Fitting a helical minibinder to an archaeal ribosomal protein

Arginine and lysine make a complicated surface to bind: their tips are charged and well hydrated, while their stems are flexible and partly greasy. Both feature in this site on an archaeal large ribosomal subunit protein with a uL15/eL18 domain. The binder is a two-helix miniprotein of 63 residues. Nobody has measured binding here, and every structure and outcome is a computed prediction.

Target sequence: MISQTLIKQREKRKTNPALVEIIEFARKKELLELAKRLSGPTRKQTKINVGEIDRLKEKNILVIGKVLGEGEIEHKINISALSFSKQAKEKLKKAGCEIRTIKEEIEKNHKLEGVKII

Starting binder: NLIQFLIDLINFLEDIADDFEDYVDENPSDDEDIRYYQKQFIDFMDNMIEFLEELLEIAEALQ

Here is the predicted structure of the unmutated complex.
């Protein structure tokens, strides 16, 4: 059973209010594994390029971290992340990808079924 | 109490790992062996923290 006490105390240490909002939203939606990972240190957040994402061959991806623009993406996917570089957004849009915030992704798919979390 | 001690210990170790990574980022080494052992230390810290998080879950379940 994931410790909600740990998650709540981690939130108090975060200086980014947008991140705290997402952690609270995930916790209240009973997505505790996601909330625990979001509450973790910034050094553990994912940094991944669109070329690497393309190689995963996944249709629905949630990135706990930042999506960067190196490489190419040719597959149409649904993707959410904490942030996207300008180059990443341009390449994802050109490939026809649907870009969402993590909060929007949870609202659309409450249990994150079929979503690869990285 | 044990739960708060574990939480405090987890946070303390995360701060040490963060300080170490900040140091490495500000003082990059050209020596491949040094960079390797620096990564091994961070991995060790992360594994130890994960283990403590598991202990915390057990401790909370026993209360």
């Amino acid at each position: 059973m994931i410790s909600q006490t740990l998650i709540k105390q981690r939130e108090k240490r975060k200086t980014n209010p947008a991140l705290v909002e997402i952690i609270e939203f995930a916790r209240k939606k009973e997505l505790l594994e996601l909330a625990k990972r979001l509450s973790g240190p910034t050094r553990k957040q994912t940094k991944i390029n669109v070329g690497e994402i393309d190689r995963l061959k996944e249709k629905n991806i949630l990135v706990i971290g930042k999506v960067l623009g190196e490489g190419e993406i040719e597959h149409k996917i649904n993707i959410s992340a904490l942030s996207f570089s300008k180059q990443a957004k341009e390449k994802l849009k050109k490939a026809g990808c649907e870009i969402r915030t993590i909060k929007e992704e949870i609202e659309k798919n409450h249990k994150l079924e079929g979503v690869k979390i990285i | 109490n044990l739960i708060q001690f574990l939480i405090d210990l987890i946070n303390f170790l995360e701060d040490i790992a963060d300080d170490f990574e900040d140091y490495v980022d500000e003082n990059p080494s050209d020596d491949e062996d040094i960079r390797y052992y620096q990564k091994q230390f961070i991995d060790f810290m992360d594994n130890m923290i994960e283990f403590l998080e598991e202990l915390l879950e057990i401790a909370e379940a026993l209360q």

Mutations are always in the binder, and the residues it touches belong to the target. Each variant is compared with the running best, initially the starting binder, and its mutations carry forward only if it takes over that role.

Q: Binder Glu14, in helix 1, forms salt bridges with target Arg10, Arg43 and Lys44 and rests against Pro41. Is E14D predicted to improve on the running best?

A: No, it is roughly equal. Asp14 gives up Lys44, keeps the other partners and adds a backbone hydrogen bond with Arg43. The shorter acid seems to make an even trade.

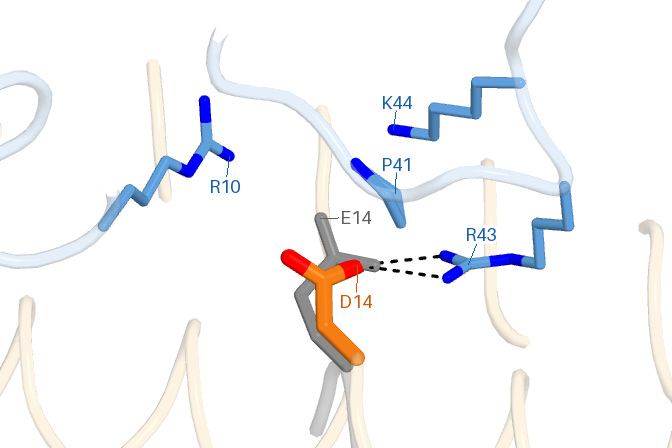
E14D near target Arg10, Pro41, Arg43 and Lys44, with the old side chain gray, the new one orange and target residues blue. Here and below, any dashes link polar atoms that lie close in one sampled model; only those that persist from model to model count as bonds in the text.

Q: Binder Glu60, late in helix 2, lies against target Ser3 and hydrogen bonds to it. Is it correct that E60Q outperforms the running best in the model?

A: Incorrect; it underperforms, and its placement on the target is uncertain. Glutamine is similar in size but neutral, so the charge probably matters.

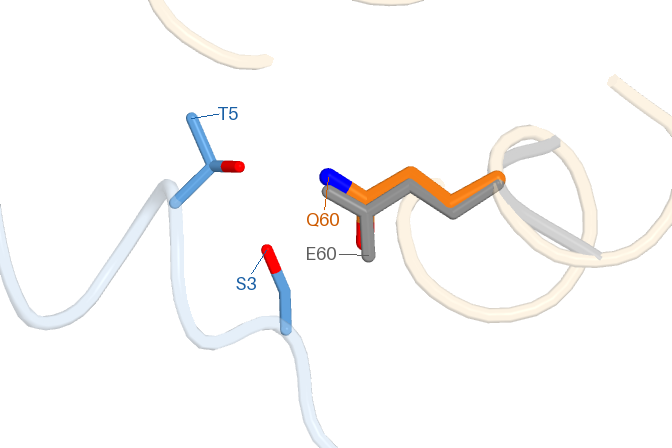
E60Q, laid onto the earlier design's pose, near target Ser3 and Thr5.

Q: Binder Asp46, in helix 2, pairs with the charges of target Arg43 and Lys44. If only gains in predicted binding count, does D46K qualify?

A: It doesn't; predicted binding goes down, and no reliable arrangement emerges. Lysine would bring positive charge to two positive neighbours, making repulsion a likely cause.

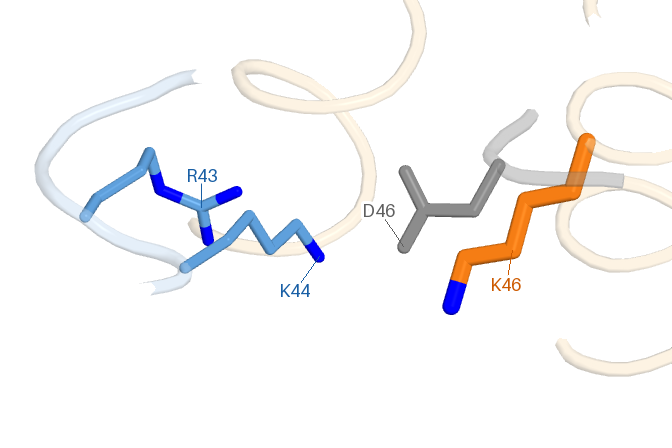
D46K beside target Arg43 and Lys44.

Q: Binder Asn11, in helix 1, sits against target Arg13. Is N11L a help, a hindrance or neither for predicted binding?

A: A large help, and this becomes the running best. Leu11 still lies against Arg13, and binder Ile10 now meets Leu6. Leucine probably suits the arginine's hydrocarbon stem, and it also favors a helix more than asparagine does.

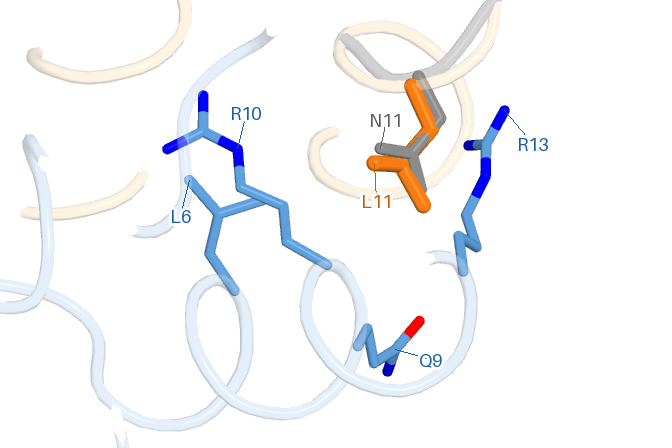
N11L among target Leu6, Gln9, Arg10 and Arg13.

Q: Binder Ala17, in helix 1, only grazes target Arg43. Is A17L expected to gain affinity?

A: No, it reduces predicted affinity. Leu17 does press against Arg43, but binder Glu53 stops packing against Lys36. The extra bulk may shift how the helices sit, so a new contact need not be a net gain.

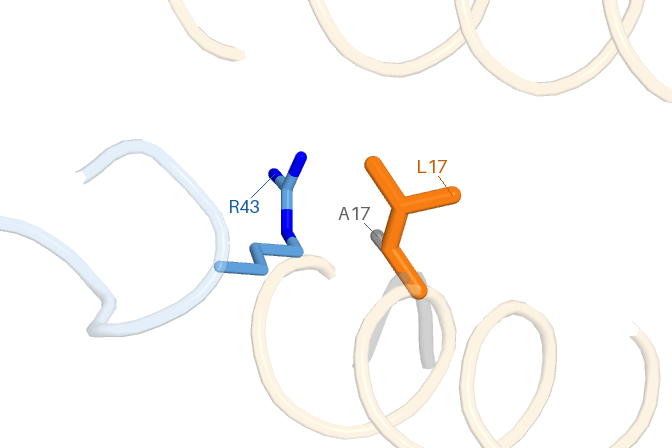
A17L next to target Arg43.

Q: Binder Glu14 now engages target Arg10 and Pro41, Ala17 skims Arg43, and Glu57 in helix 2 covers Met1 and Ile2 while pairing with Lys36. Are E14M, A17N and E57G together a predicted improvement?

A: No, a big step backward, with no dependable model of the complex. Two salt-bridging acids disappear and glycine can weaken a helix, but the blame cannot be assigned to one mutation.

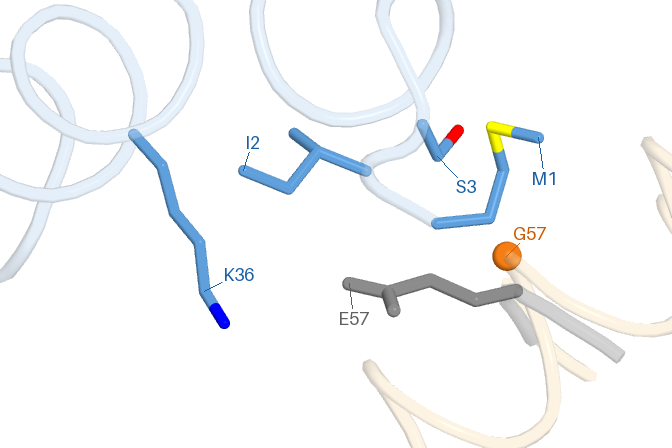
E57G near target Met1, Ile2, Ser3 and Lys36.

Q: In the running best, binder Asp46 forms a salt bridge with target Arg43 and leans on Lys44. Does D46W come out ahead in the prediction?

A: No, it underperforms badly. Trp46 lies against Pro41 and Lys44, binder Asp22 and Asp25 pick up Arg43, and Glu53 loses its packing with Lys36. None of the new contacts appears to replace an acid at 46.

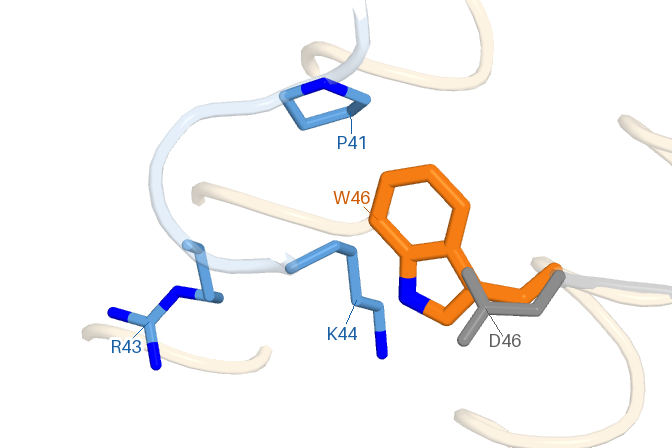
D46W among target Pro41, Arg43 and Lys44.

Q: In helix 1, binder Asp8 brushes target Gln9, Leu11 rests on Arg13, and Val24 has no consistent partner. Does combining D8Q, L11N and V24I qualify as a predicted gain?

A: It doesn't; predicted binding drops sharply and the binder's position is unresolved. Undoing the helpful leucine is the obvious suspect, though the other mutations may contribute.

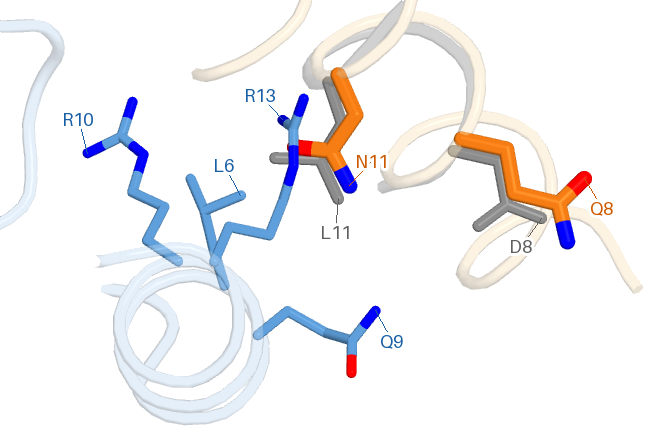
L11N and D8Q near target Leu6, Gln9, Arg10 and Arg13.

Q: Binder Glu14 pairs with target Arg10 and touches Pro41. What is the model's verdict on E14K?

A: A severe hindrance, leaving no trustworthy binding geometry. Aspartate was tolerated here, which suggests that this spot beside Arg10 cares more about charge than length.

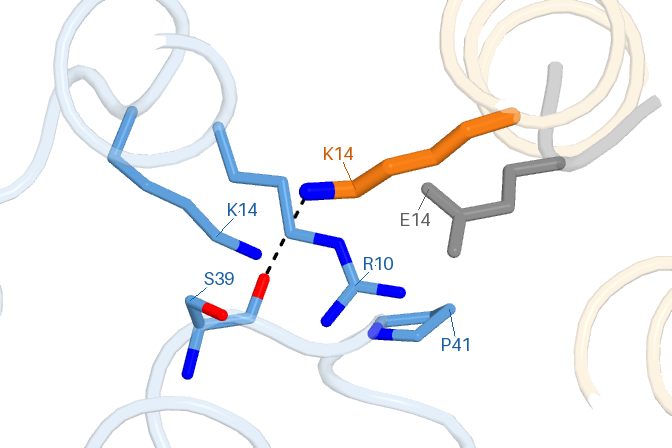
Binder mutation E14K near the target's Arg10, Lys14, Ser39 and Pro41.

Q: Binder Glu21, further along helix 1, lies against target Arg43 without a salt bridge. Does E21S raise predicted affinity?

A: Yes, predicted affinity improves, and Ser21 joins Leu11 in the running best. Serine makes only glancing contact with Arg43. The contacts don't explain the gain, though a smaller residue may leave the arginine more room.

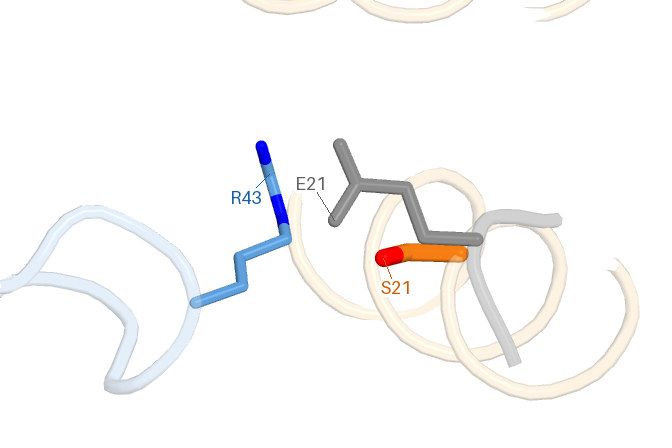
E21S beside target Arg43.

Q: Binder Asp33, in helix 2, has no lasting contact with the target. Is D33Y predicted to be an improvement?

A: No, it is about level. Tyr33 finds no regular partner either, probably because the position lies away from the interface.

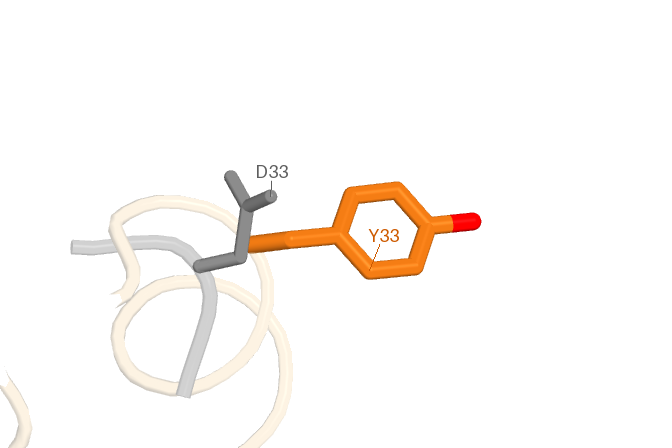
D33Y, with no target residue close enough to be drawn.

Q: Binder Asp46 still pairs with target Arg43 and touches Lys44. Is it correct that D46S beats the running best in the model?

A: Incorrect; it falls far behind. Ser46 hydrogen bonds to Arg43, and binder Glu50 forms a salt bridge with Lys44. A neutral hydroxyl seems a poor substitute for the carboxylate.

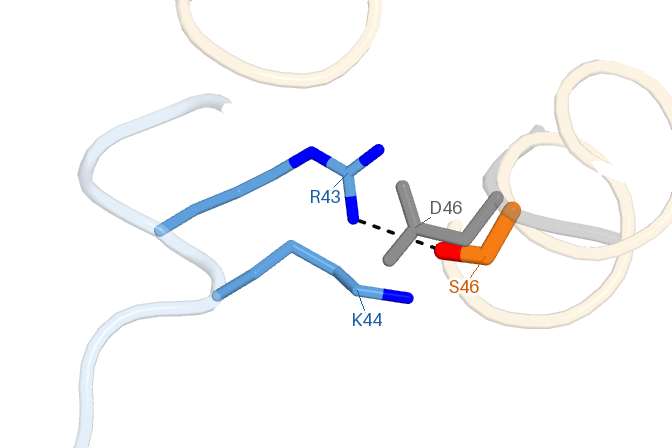
D46S near target Arg43 and Lys44.

Q: At that same aspartate, beside target Arg43 and Lys44, does D46F qualify as a gain in predicted binding?

A: It doesn't; predicted binding falls steeply. Phe46 packs against Pro41 and Arg43, binder Ser21 settles on Arg43, and Glu50 pairs with Lys44, while Gln4 loses its hydrogen bond to Gln9. Small and large replacements both fail, pointing to the missing charge.

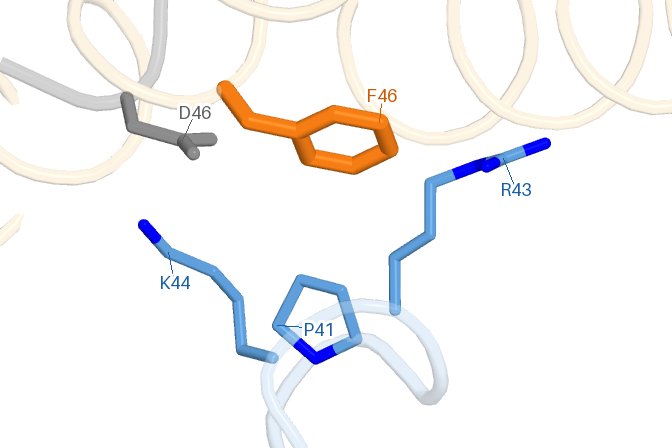
D46F among target Pro41, Arg43 and Lys44.

Q: Binder Ile7, in helix 1, nestles against target Thr5 and Gln9. Is I7P predicted to help, hinder or do neither?

A: It hinders greatly. Pro7 hardly reaches Thr5, Leu6 or Gln9, and binder Gln4 lets go of Gln9. Proline lacks the backbone NH that a helix uses, so it likely distorts the helix as well as thinning the packing.

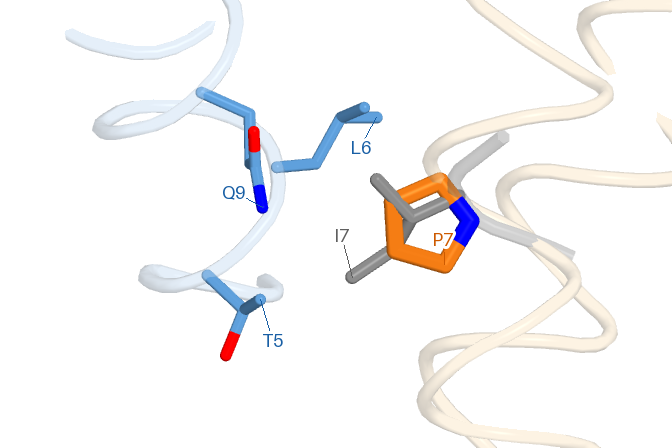
I7P facing target Thr5, Leu6 and Gln9.

Q: Binder Gln4, near the start of helix 1, hydrogen bonds to target Gln9. Is Q4K a predicted gain in affinity?

A: No, predicted affinity is essentially unchanged. Lys4 makes no persistent contact, so that hydrogen bond appears dispensable.

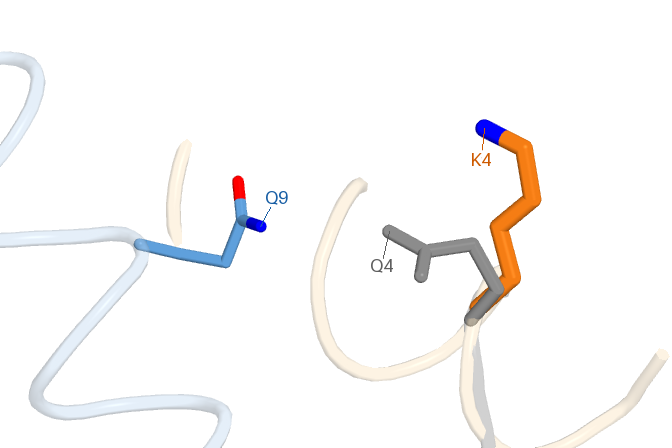
Q4K near target Gln9.

Q: Binder Glu14 engages target Arg10 and Pro41, while Gln40 and Ile49 in helix 2 have no steady partners. Are E14D, Q40R and I49V together predicted to improve on the running best?

A: Yes, an improvement, and all three carry forward. Asp14 keeps those partners and adds a salt bridge and backbone hydrogen bond with Arg43. Val49 skims Arg10 and Arg43, while Arg40 stays unengaged. Binder Ala17 and Asp18 close in on Arg43, with Asp18 bonding to its backbone. A snugger fit around this arginine may be responsible, but this variant cannot apportion credit, and E14D alone was neutral earlier.

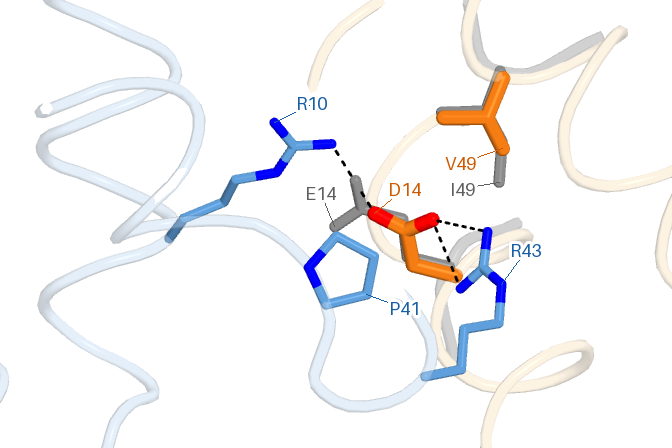
E14D and I49V near target Arg10, Pro41 and Arg43.

Q: Binder Val49 lightly touches target Arg10 and Arg43. Does the reversal V49I outperform the running best in the prediction?

A: No, it underperforms. Ile49 touches the same residues just as lightly, and binder Ser21 gains contact with Arg43, but Asp18 loses its packing and backbone hydrogen bond there. Valine therefore contributes in this background, perhaps by allowing a closer approach.

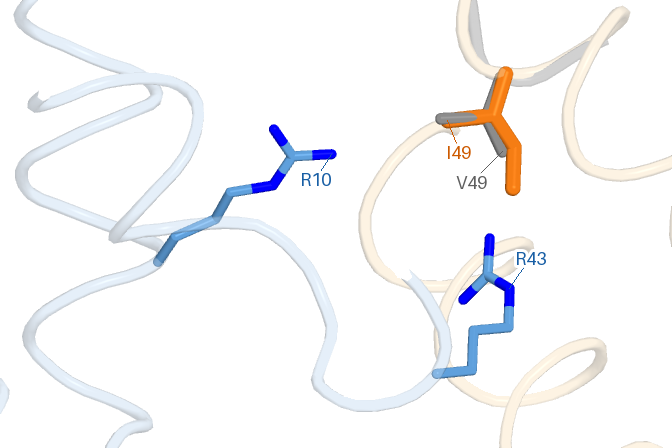
V49I near target Arg10 and Arg43.

Q: Binder Ile7 packs against target Thr5, Leu6 and Gln9, Asp18 grips Arg43 by side chain and backbone, and Asp46 also pairs with Arg43. Does the combination of I7V, D18Q and D46T qualify as a predicted gain?

A: It doesn't; predicted binding declines. Val7 retains only Gln9. Gln18 bonds to the backbone of Thr42 and Arg43, and Thr46 hydrogen bonds to Arg43 and touches Lys44, but neither can form a salt bridge. Losing Asp46 fits the earlier pattern, although the effects cannot be separated.

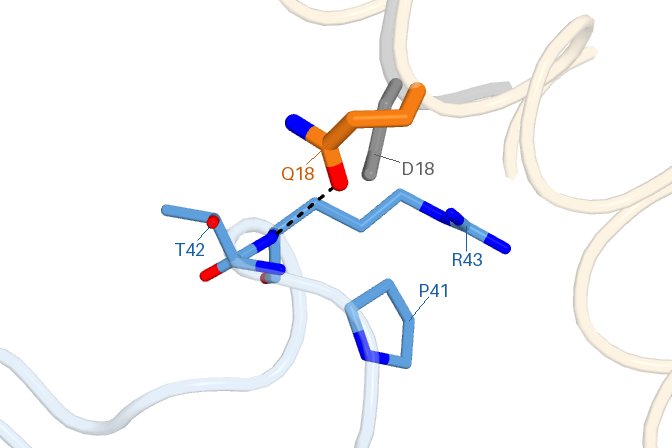
D18Q beside target Pro41, Thr42 and Arg43.

Q: Binder Asp15, in helix 1, forms a salt bridge with target Arg13. Is D15S a help or a hindrance in the model?

A: Neither, really, so Asp15 stays. Ser15 loses touch with the target, while binder Asp18 bonds to the backbone of Thr42 and Ser21 rests on Arg43. Either these compensate or the salt bridge was worth little.

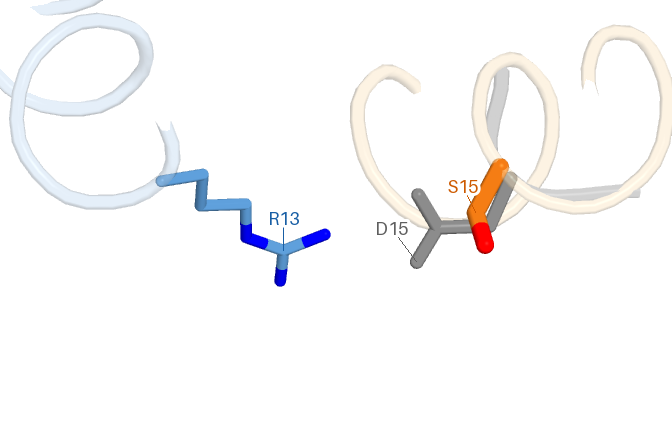
D15S near target Arg13.

The overall best carries N11L, E14D, E21S, Q40R and I49V. It is predicted to bind far better than the starting design, with a confidently modelled interface.

Final binder: NLIQFLIDLILFLDDIADDFSDYVDENPSDDEDIRYYQKRFIDFMDNMVEFLEELLEIAEALQ

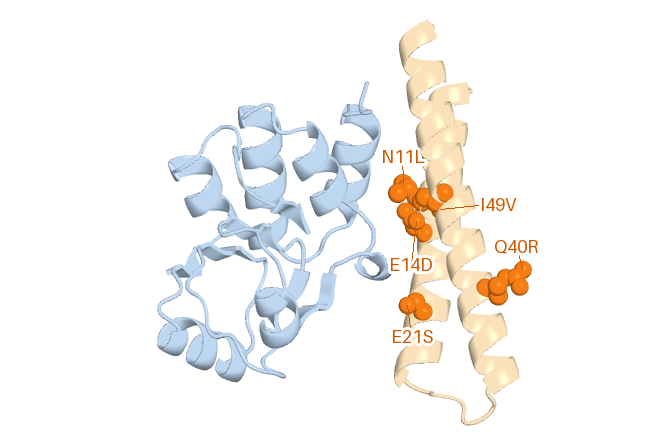
The whole final complex, with the target pale blue, the binder pale orange and the side chains that differ from the start as orange spheres.

The predictions favor acids around target Arg10 and Arg43: aspartate at binder position 46 and a negative charge at 14, supported by Asp18. They also favor Glu60 over glutamine beside target Ser3. Binder Glu53 and Glu57 pair with target Lys36, though neither was tested alone.

Alongside the charges, the models favor leucine at binder position 11, against target Arg13, while binder Ile7, Ile10 and Leu56 cover the patch around target Leu6. Near target Arg43, smaller side chains do better, with Ala17, Ser21 and Val49 each beating a larger alternative. Binder positions 4, 15 and 33 tolerate the substitutions tried, and Arg40 has no demonstrated role.

What the predictions warn against is lysine at 14 or 46, trading Asp46 for a neutral or aromatic residue, extra bulk at 17, and proline at 7 in the binding helix.